Scientist: The target is an Immunity protein 35 domain-containing protein from Chloroflexota: MSVQAQELKRLAEKVLSDLGVTDYSELQLTYALKVEGKWRVSFDYGHRGGFASATTRKLGSFAADAKSGEIEGMWLDRSWK

The starting antibody Fv, numbered sequentially along each chain, is: VH: EVQLVESGGGLVQPGGSLRLSCAASGLTSSDSEMRWVRQAPGKGLEWVSLIDYDGAKAYADSVKGRFIISRHNSKNILYLQMNSLRAEDTAVYFCARFDFRVQERVWGQGTAVTVSA VL: DIQLTQSPSFLSASVGDRVTITCRASQGDRFLFAWYQQKPGRAPKLLIYAADRLESGVPSRFSGSGSGTVFTLTISSLQPEDFATYYCQQNHGESWTFGQGTKLEIK

Here is the predicted structure of the unmutated complex.
């Protein structure tokens, strides 16, 4: 029951949900690395500032156990650098 | 600004050993993924090895058992110990840094290794 | 195992031309896909990441697109400084895989 690359987007959505981020758009993975049984994943997502056309892409990342899918670390940034 | 400077390249005979270094400066974090990528004369880019922020390591099949990646976190220096060198290891060796948490990617300028009798 | 095959391997073009370079992956995902530019004697320079994201400081004449297994790099109006070798790259598991390169030469 190992975590495959196609499941990483669901894990990213879980990370946002666990951190209380629910009003976002267009979550996209931007990086993934699996080494020694651990995924390291980056993604971005749209944060709407109350306007449909005014969005800011924010960065998120996480580390997860590849066998169990347990999230071992989560990081969010307020905006792109 | 983050900069990476490789050193330690040179001429070595087949079967010999060489240790490459990559010194990092201007870092916002001491923990990151570091990689070695090489390029043989007139050829494309080939990934060699990585060491991740938590010390996890990986190697290309062509170098497993001969090359050892390591680093000093307190000195921000990445190493590649190259043993049992072969002519096909002749290349310019680049170090690269990636921090997946902020998507930072920086390359060094490379150090040349020539393996010839 | 991911194999990346670029086409063409060589491209001869004039300043002002629109050029397109294609990379075919045997498998993989768009979010793991990048394009690099390399000039002789220099380190590779990242142009595009996650298939279509422009790296900071890269001119807007560069763009990337694609999904599934076919990805393209487009230069909308070729400039003198764009003559270089271009590589596609994809992460898969622990390794980076690079395409064989496309050398873009002045006509």
């Amino acid at each position: 029951m190992s975590v495959q690359a196609q499941e990483l987007k669901r894990l990213a959505e879980k990370v946002l949900s666990d951190l209380g981020v629910t009003d976002y758009s267009e979550l996209q993975l931007t990086y993934a690395l699996k080494v020694e049984g651990k995924w390291r994943v980056s993604f971005d997502y749209g944060h709407r500032g109350g306007f449909a056309s005014a969005t800011t892409r924010k960065l998120g990342s996480f580390a997860a156990d590849a066998k169990s899918g347990e999230i071992e670390g989560m990081w969010l940034d307020r905006s792109w650098k | 600004e983050v900069q990476l400077v490789e050193s330690g390249g040179g001429l070595v005979q087949p079967g010999g050993s060489l240790r490459l270094s990559c010194a990092a400066s201007g870092l916002t974090s001491s923990d990151s993924e570091m990689r070695w990528v090489r390029q043989a004369p007139g050829k494309g880019l080939e990934w060699v090895s990585l060491i991740d922020y938590d010390g996890a390591k990986a190697y290309a099949d062509s170098v497993k058992g001969r090359f050892i990646i390591s680093r000093h976190n307190s000195k921000n220096i990445l190493y590649l110990q190259m043993n049992s060198l072969r002519a096909e290891d002749t290349a310019v060796y680049f170090c690269a840094r990636f921090d997946f948490r902020v998507q930072e990617r920086v390359w060094g300028q490379g150090t040349a290794v020539t393996v010839s009798a | 195992d991911i194999q990346l095959t670029q086409s063409p391997s060589f491209l001869s073009a004039s300043v002002g031309d629109r050029v397109t370079i294609t990379c075919r992956a045997s498998q993989g995902d768009r979010f793991l896909f990048a394009w690099y530019q390399q000039k002789p004697g220099r380190a590779p320079k990242l142009l595009i990441y996650a298939a279509d994201r422009l790296e900071s400081g890269v001119p807007s004449r560069f763009s990337g697109s694609g999904s599934g297994t076919v990805f393209t790099l487009t230069i909308s109006s070729l400039q003198p400084e764009d003559f270089a070798t271009y590589y596609c790259q994809q992460n898969h598991g622990e390794s980076w895989t690079f395409g064989q390169g496309t050398k873009l030469e002045i006509k």

Every structure and binding outcome here is computed, not measured.

Sort heavy V102T/Q103H into one of three bins: stronger binder, weaker binder, or no change.

Colleague: Stronger binder, by prediction, so this candidate becomes the template. In CDR-H3, heavy H103 gives up glutamine's hydrogen bond to target T30 but still lies against target S42 and L59. Its flat ring may suit that strand surface. Heavy 102 only grazes target L59 as either residue, though neither edit is isolated.

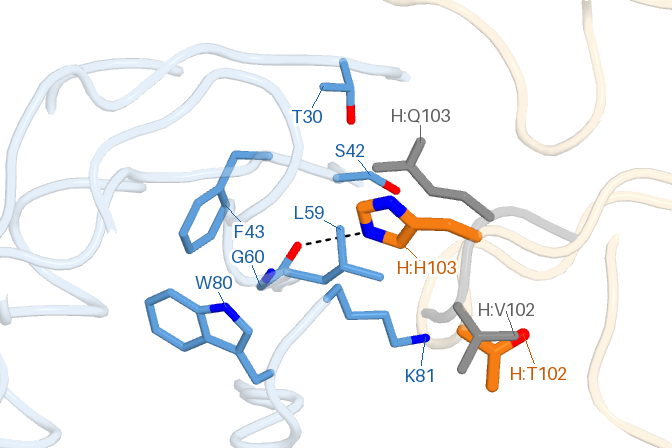
Heavy V102T/Q103H near target T30, S42 and L59, with old side chains gray, new ones orange and target residues blue. The close-ups each come from a single predicted structure, whose polar contacts are dashed; some don't hold up in repeat predictions, and the text doesn't count them.

Scientist: Would heavy F98N with light G93W be a gain or a loss?

Colleague: A large predicted loss. Heavy F98 rests against target Y31, and light G93, in CDR-L3, skims target A32 through K34. The candidate cannot be placed reliably, so its contacts explain nothing. Losing an aromatic ring and adding bulk could each matter.

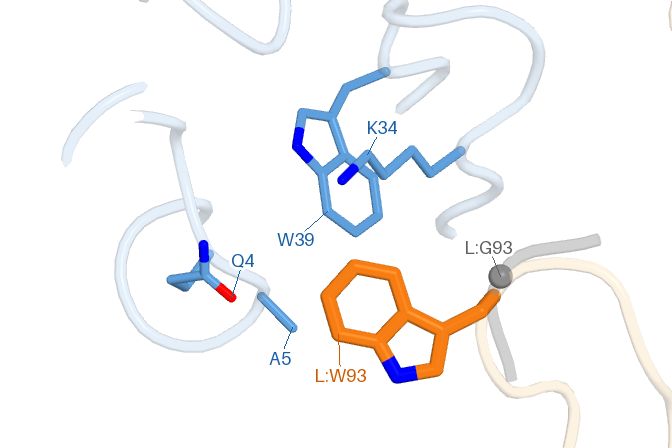
Light G93W with target Q4, A5, K34 and W39.

Scientist: Evaluate heavy F98N with light R53K: better, worse, or equivalent?

Colleague: Worse, in the model. Light K53, in CDR-L2, keeps arginine's hydrogen bond to target Q28 and salt bridge to target D44. Heavy N98, however, hardly reaches target Y31, making the missing CDR-H3 ring the likelier cause.

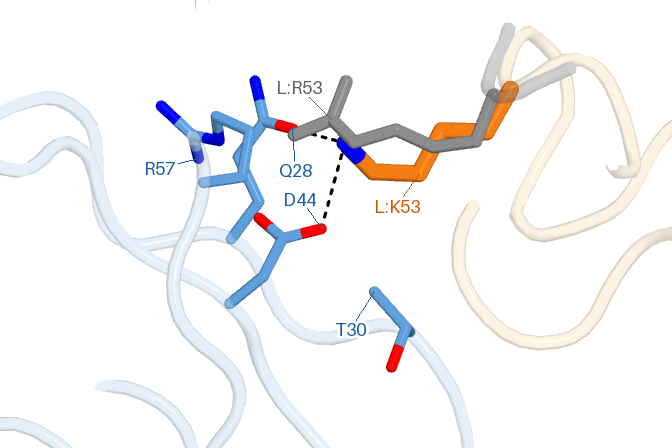
Light R53K with target Q28, T30, D44 and R57.

Scientist: Quick check on heavy T102V with light L32Y: gain, loss, or wash?

Colleague: A predicted wash, so the template stays. In CDR-L1, light Y32 settles against target A32, which leucine only brushes, while heavy V102 drifts from target L59. Tolerating this return to valine hints that histidine drives the first candidate's gain.

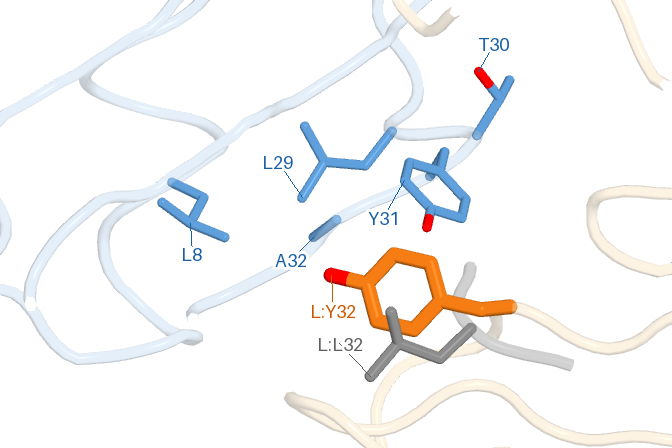
Light L32Y with target L8 and L29 through A32.

Scientist: If light G93E goes in, is the complex more or less stable?

Colleague: Much more stable, by prediction, and this is the new template. Where glycine offers little, glutamate lies along target K34 and forms a salt bridge with it, while their backbones hydrogen-bond. An acid plausibly suits this lysine by matching both its length and its charge. Light D29 also picks up hydrogen bonds to target S2.

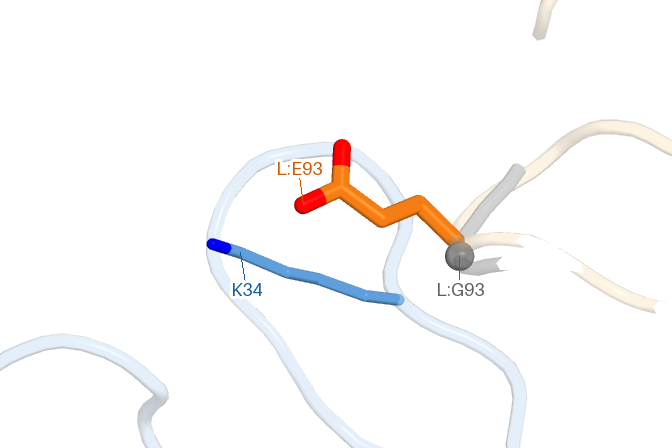
Light G93E with target K34.

Scientist: Following heavy L50M/F100L, how does binding compare with the template?

Colleague: It is expected to be comparable, so neither edit is kept. In CDR-H3, heavy L100 retains phenylalanine's contact with target R40 and backbone hydrogen bond to target S42, trading target S61, F62 and W75 for V41. In CDR-H2, heavy M50 reaches target V35, whereas leucine only skims target L33. These changes may offset each other.

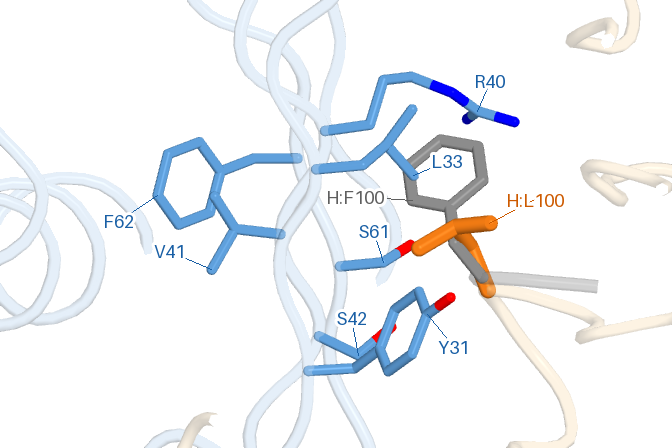
Heavy F100L with target R40, V41, S42, S61 and F62.

Scientist: Which bin for heavy R105Q: stronger, weaker, or no change?

Colleague: No predicted change, and the template stands. This CDR-H3 arginine sits at the fringe of target T30 and Y31, and glutamine makes no lasting contact, so little seems at stake. Light E93's salt bridge also disappears here, suggesting that its value goes beyond that charge pair.

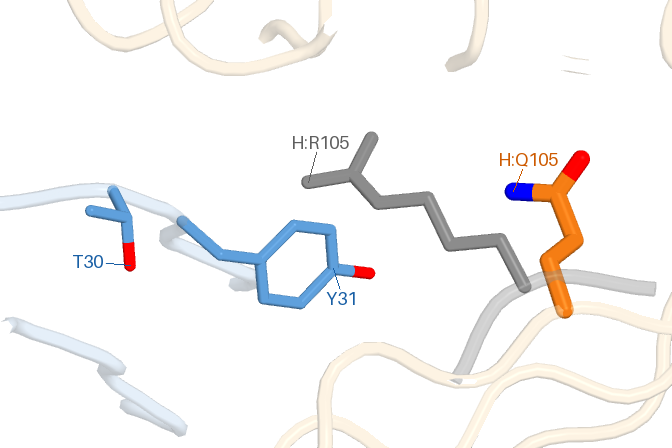
Heavy R105Q with target T30 and Y31.

Scientist: Is heavy F100L with light W96I a gain or a loss?

Colleague: A loss, as modelled. Heavy L100 again holds target R40 and S42 but lets go of target S61, F62 and W75. In CDR-L3, light 96 swaps a faint contact with target Y31 for one with target L33, and heavy E33 stops nestling against both. Since heavy F100L is tolerated alongside heavy L50M, either losing tryptophan hurts or leucine needs that methionine's help.

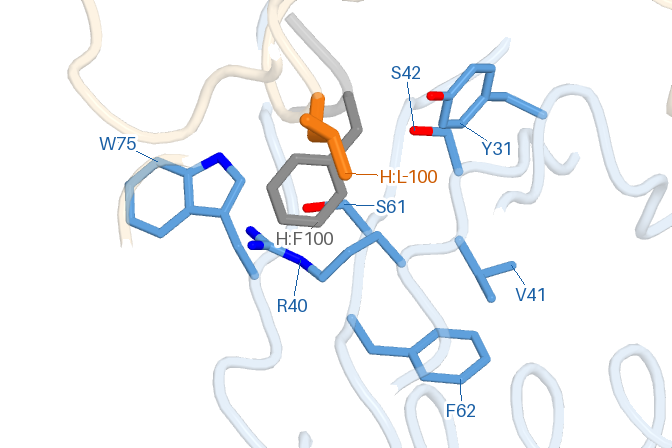
Heavy F100L with target R40, S42, S61, F62 and W75.

Scientist: Is heavy H103Q with light E93G better, worse, or equivalent?

Colleague: Far worse, by prediction. Both edits restore starting residues. Light G93 keeps the backbone hydrogen bond to target K34 but loses the side-chain packing and salt bridge. Heavy Q103 hydrogen-bonds to target T30 and the F43 backbone, giving up histidine's hold on target L59 and the G60 backbone. Backbone pairing with the lysine apparently isn't enough, though both edits may contribute.

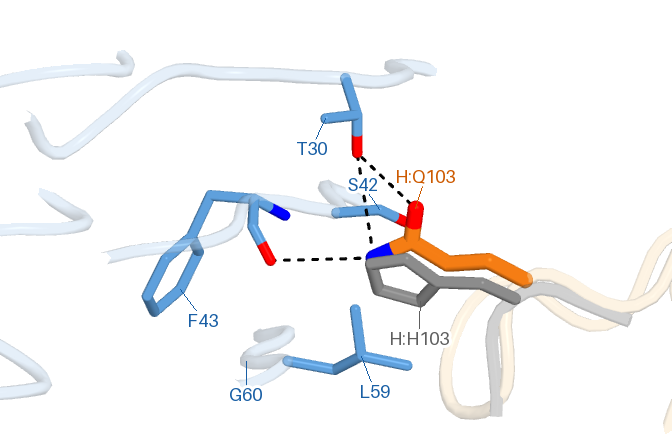
Heavy H103Q with target T30, S42, F43, L59 and G60.

Scientist: Heavy D52K with light A50S: gain, loss, or wash?

Colleague: A computed wash, so neither carries forward. In CDR-H2, heavy 52 exchanges a salt bridge to target R40 for a like-charge encounter. But lysine's long chain lies across target L33 and V35, and heavy D31 and E33 now pair with the arginine, probably compensating. In CDR-L2, light S50 hydrogen-bonds to the backbone of target T30, a residue alanine simply rests against.

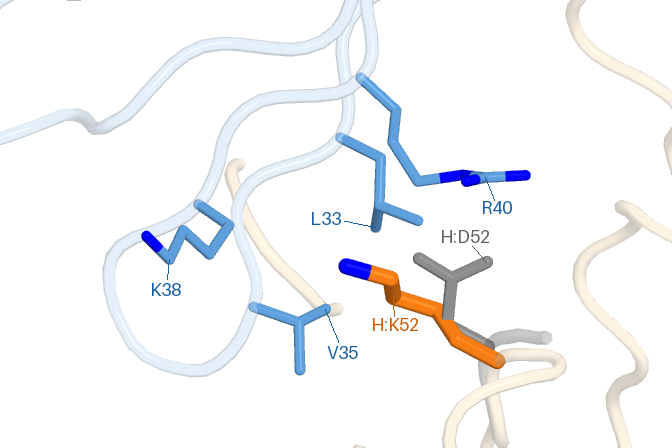
Heavy D52K with target L33, V35, K38 and R40.

Scientist: With light R53W/E93W, is the complex more or less stable?

Colleague: Less stable, the model says. Light W53 leans on target R57 but drops the bonds to target Q28 and D44. Light W93 touches target Q4, A32, K34 and W39, yet loses the salt bridge and backbone bond to K34. Extra aromatic surface seems a poor substitute for these polar pairings, although the cost can't be divided between the edits.

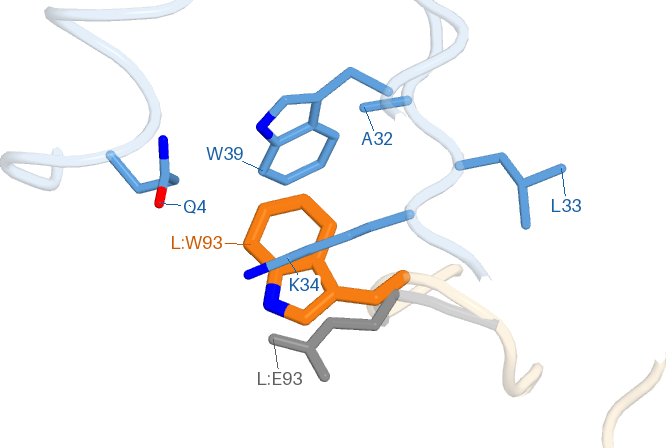
Light E93W with target Q4, A32, L33, K34 and W39.

Scientist: How does heavy T102L with light F31V compare with the template?

Colleague: It is predicted to bind far worse. Light F31, in CDR-L1, spans target L29 through A32, while the smaller valine no longer reaches A32. Heavy 102 remains marginal beside target L59. I suspect the lost ring, but the contact changes look modest for so large a drop.

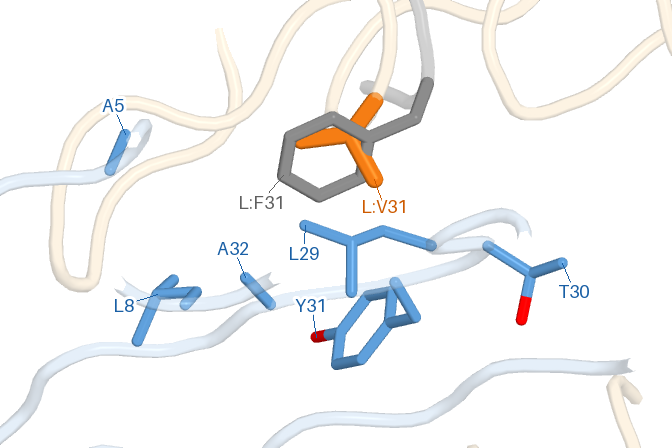
Light F31V with target A5, L8 and L29 through A32.

Scientist: Sort heavy A56I with light E94R: stronger, weaker, or no change?

Colleague: Much weaker, by prediction. Heavy A56, in CDR-H2, fits against target V35 and E36. Isoleucine only glances off E36, and neighbouring heavy K57 loses its backbone bond to that residue. In CDR-L3, light R94 disengages, losing glutamate's backbone bond to target K34. Crowding at the first site and positive charge near the lysine are both plausible causes.

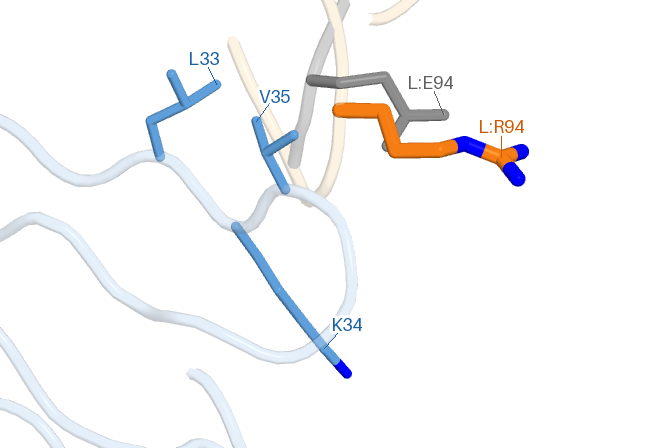
Light E94R with target L33, K34 and V35.

Scientist: Would light F31H be a gain or a loss?

Colleague: A predicted loss. Histidine keeps none of phenylalanine's contacts along target L29 through A32, and light D29 releases target S2. This edit stands alone, so the position itself matters. With the valine result, it suggests that this stretch wants a side chain that is both large and nonpolar.

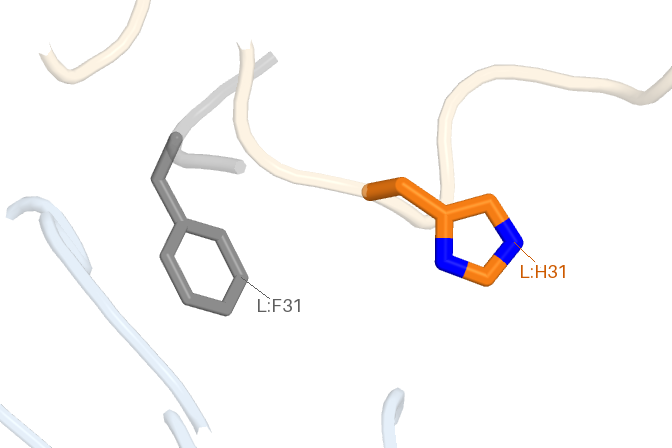
Light F31H, with the old binder laid onto the new pose and no target residue close enough to draw.

Scientist: Evaluate heavy F100M with light W96F: better, worse, or equivalent?

Colleague: Equivalent in the model, leaving the template unchanged. Heavy M100 covers target R40, S61 and W75 much as phenylalanine does, though it loses target F62 and its backbone bond moves from target S42 to S61. A flexible hydrophobic chain apparently serves here. Light F96 loses tryptophan's slight contact with target Y31 without evident cost.

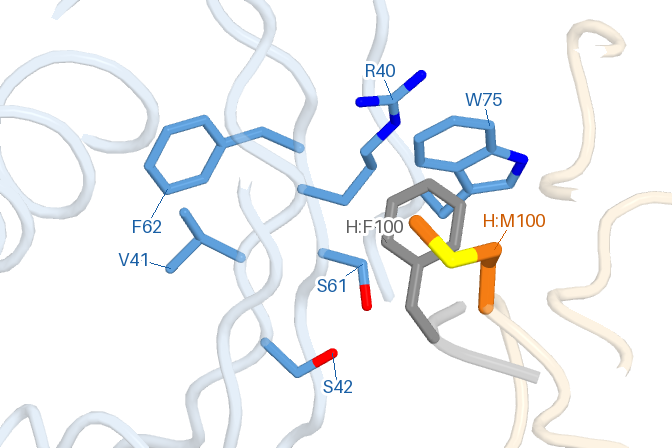
Heavy F100M with target R40, S42, S61, F62 and W75.

Scientist: Heavy L50V with light R53T: gain, loss, or wash?

Colleague: A predicted gain, and both edits are kept. Light T53 preserves the hydrogen bond to target Q28. It gives up the salt bridge to target D44, but also removes a positive charge near target R57. Heavy 50 just skims target L33 either way, while heavy D52 gains contact there. Relieved repulsion may explain the gain, but neither edit is isolated.

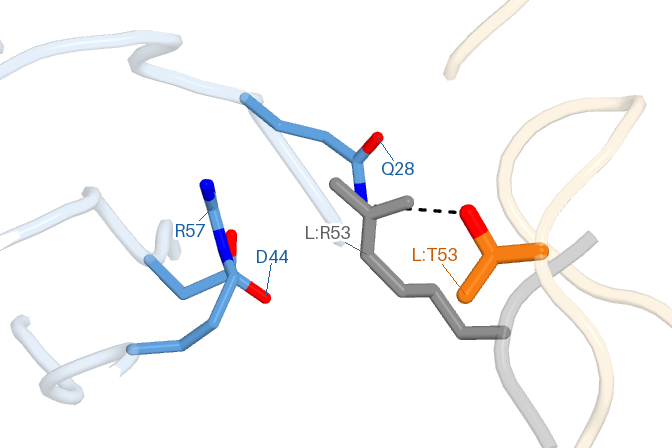
Light R53T with target Q28, D44 and R57.

Scientist: Which design is best overall?

Colleague: That last candidate, with heavy L50V/V102T/Q103H and light R53T/G93E. Its modelled interface is confident, and it is predicted to bind far better than the start: VH: EVQLVESGGGLVQPGGSLRLSCAASGLTSSDSEMRWVRQAPGKGLEWVSVIDYDGAKAYADSVKGRFIISRHNSKNILYLQMNSLRAEDTAVYFCARFDFRTHERVWGQGTAVTVSA VL: DIQLTQSPSFLSASVGDRVTITCRASQGDRFLFAWYQQKPGRAPKLLIYAADTLESGVPSRFSGSGSGTVFTLTISSLQPEDFATYYCQQNHEESWTFGQGTKLEIK

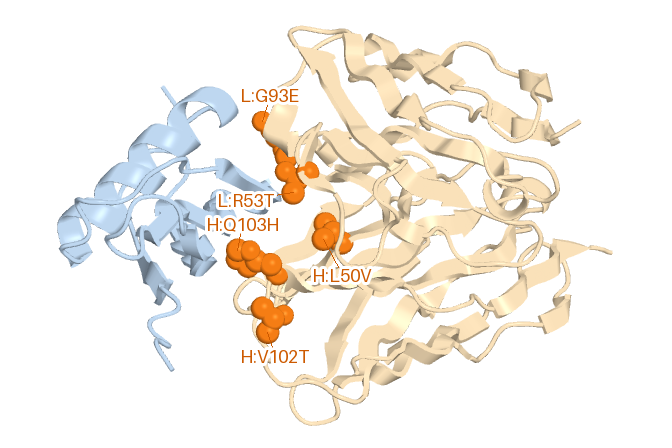
The final complex, with the target pale blue, the binder pale orange and side chains that differ from the start as orange spheres.

Scientist: What does this target want from a binder?

Colleague: The predictions most clearly favor glutamate at light 93 against target K34 and phenylalanine at light 31 over target L29 through A32. Evidence from paired edits supports an aromatic ring at heavy 98 against target Y31, histidine at heavy 103 by target S42 and L59, and a small neutral hydrogen-bonding residue at light 53 for target Q28. Heavy 100 appears to need a sizeable hydrophobic side chain against target R40. Heavy-chain acids pair with target K38 and R40, though heavy D52 seems replaceable.

The predictions disfavor glycine or tryptophan at light 93, a smaller or polar residue at light 31, and asparagine at heavy 98. Bulk at heavy 56 and positive charge at light 94 are suspect too, although they appear only together.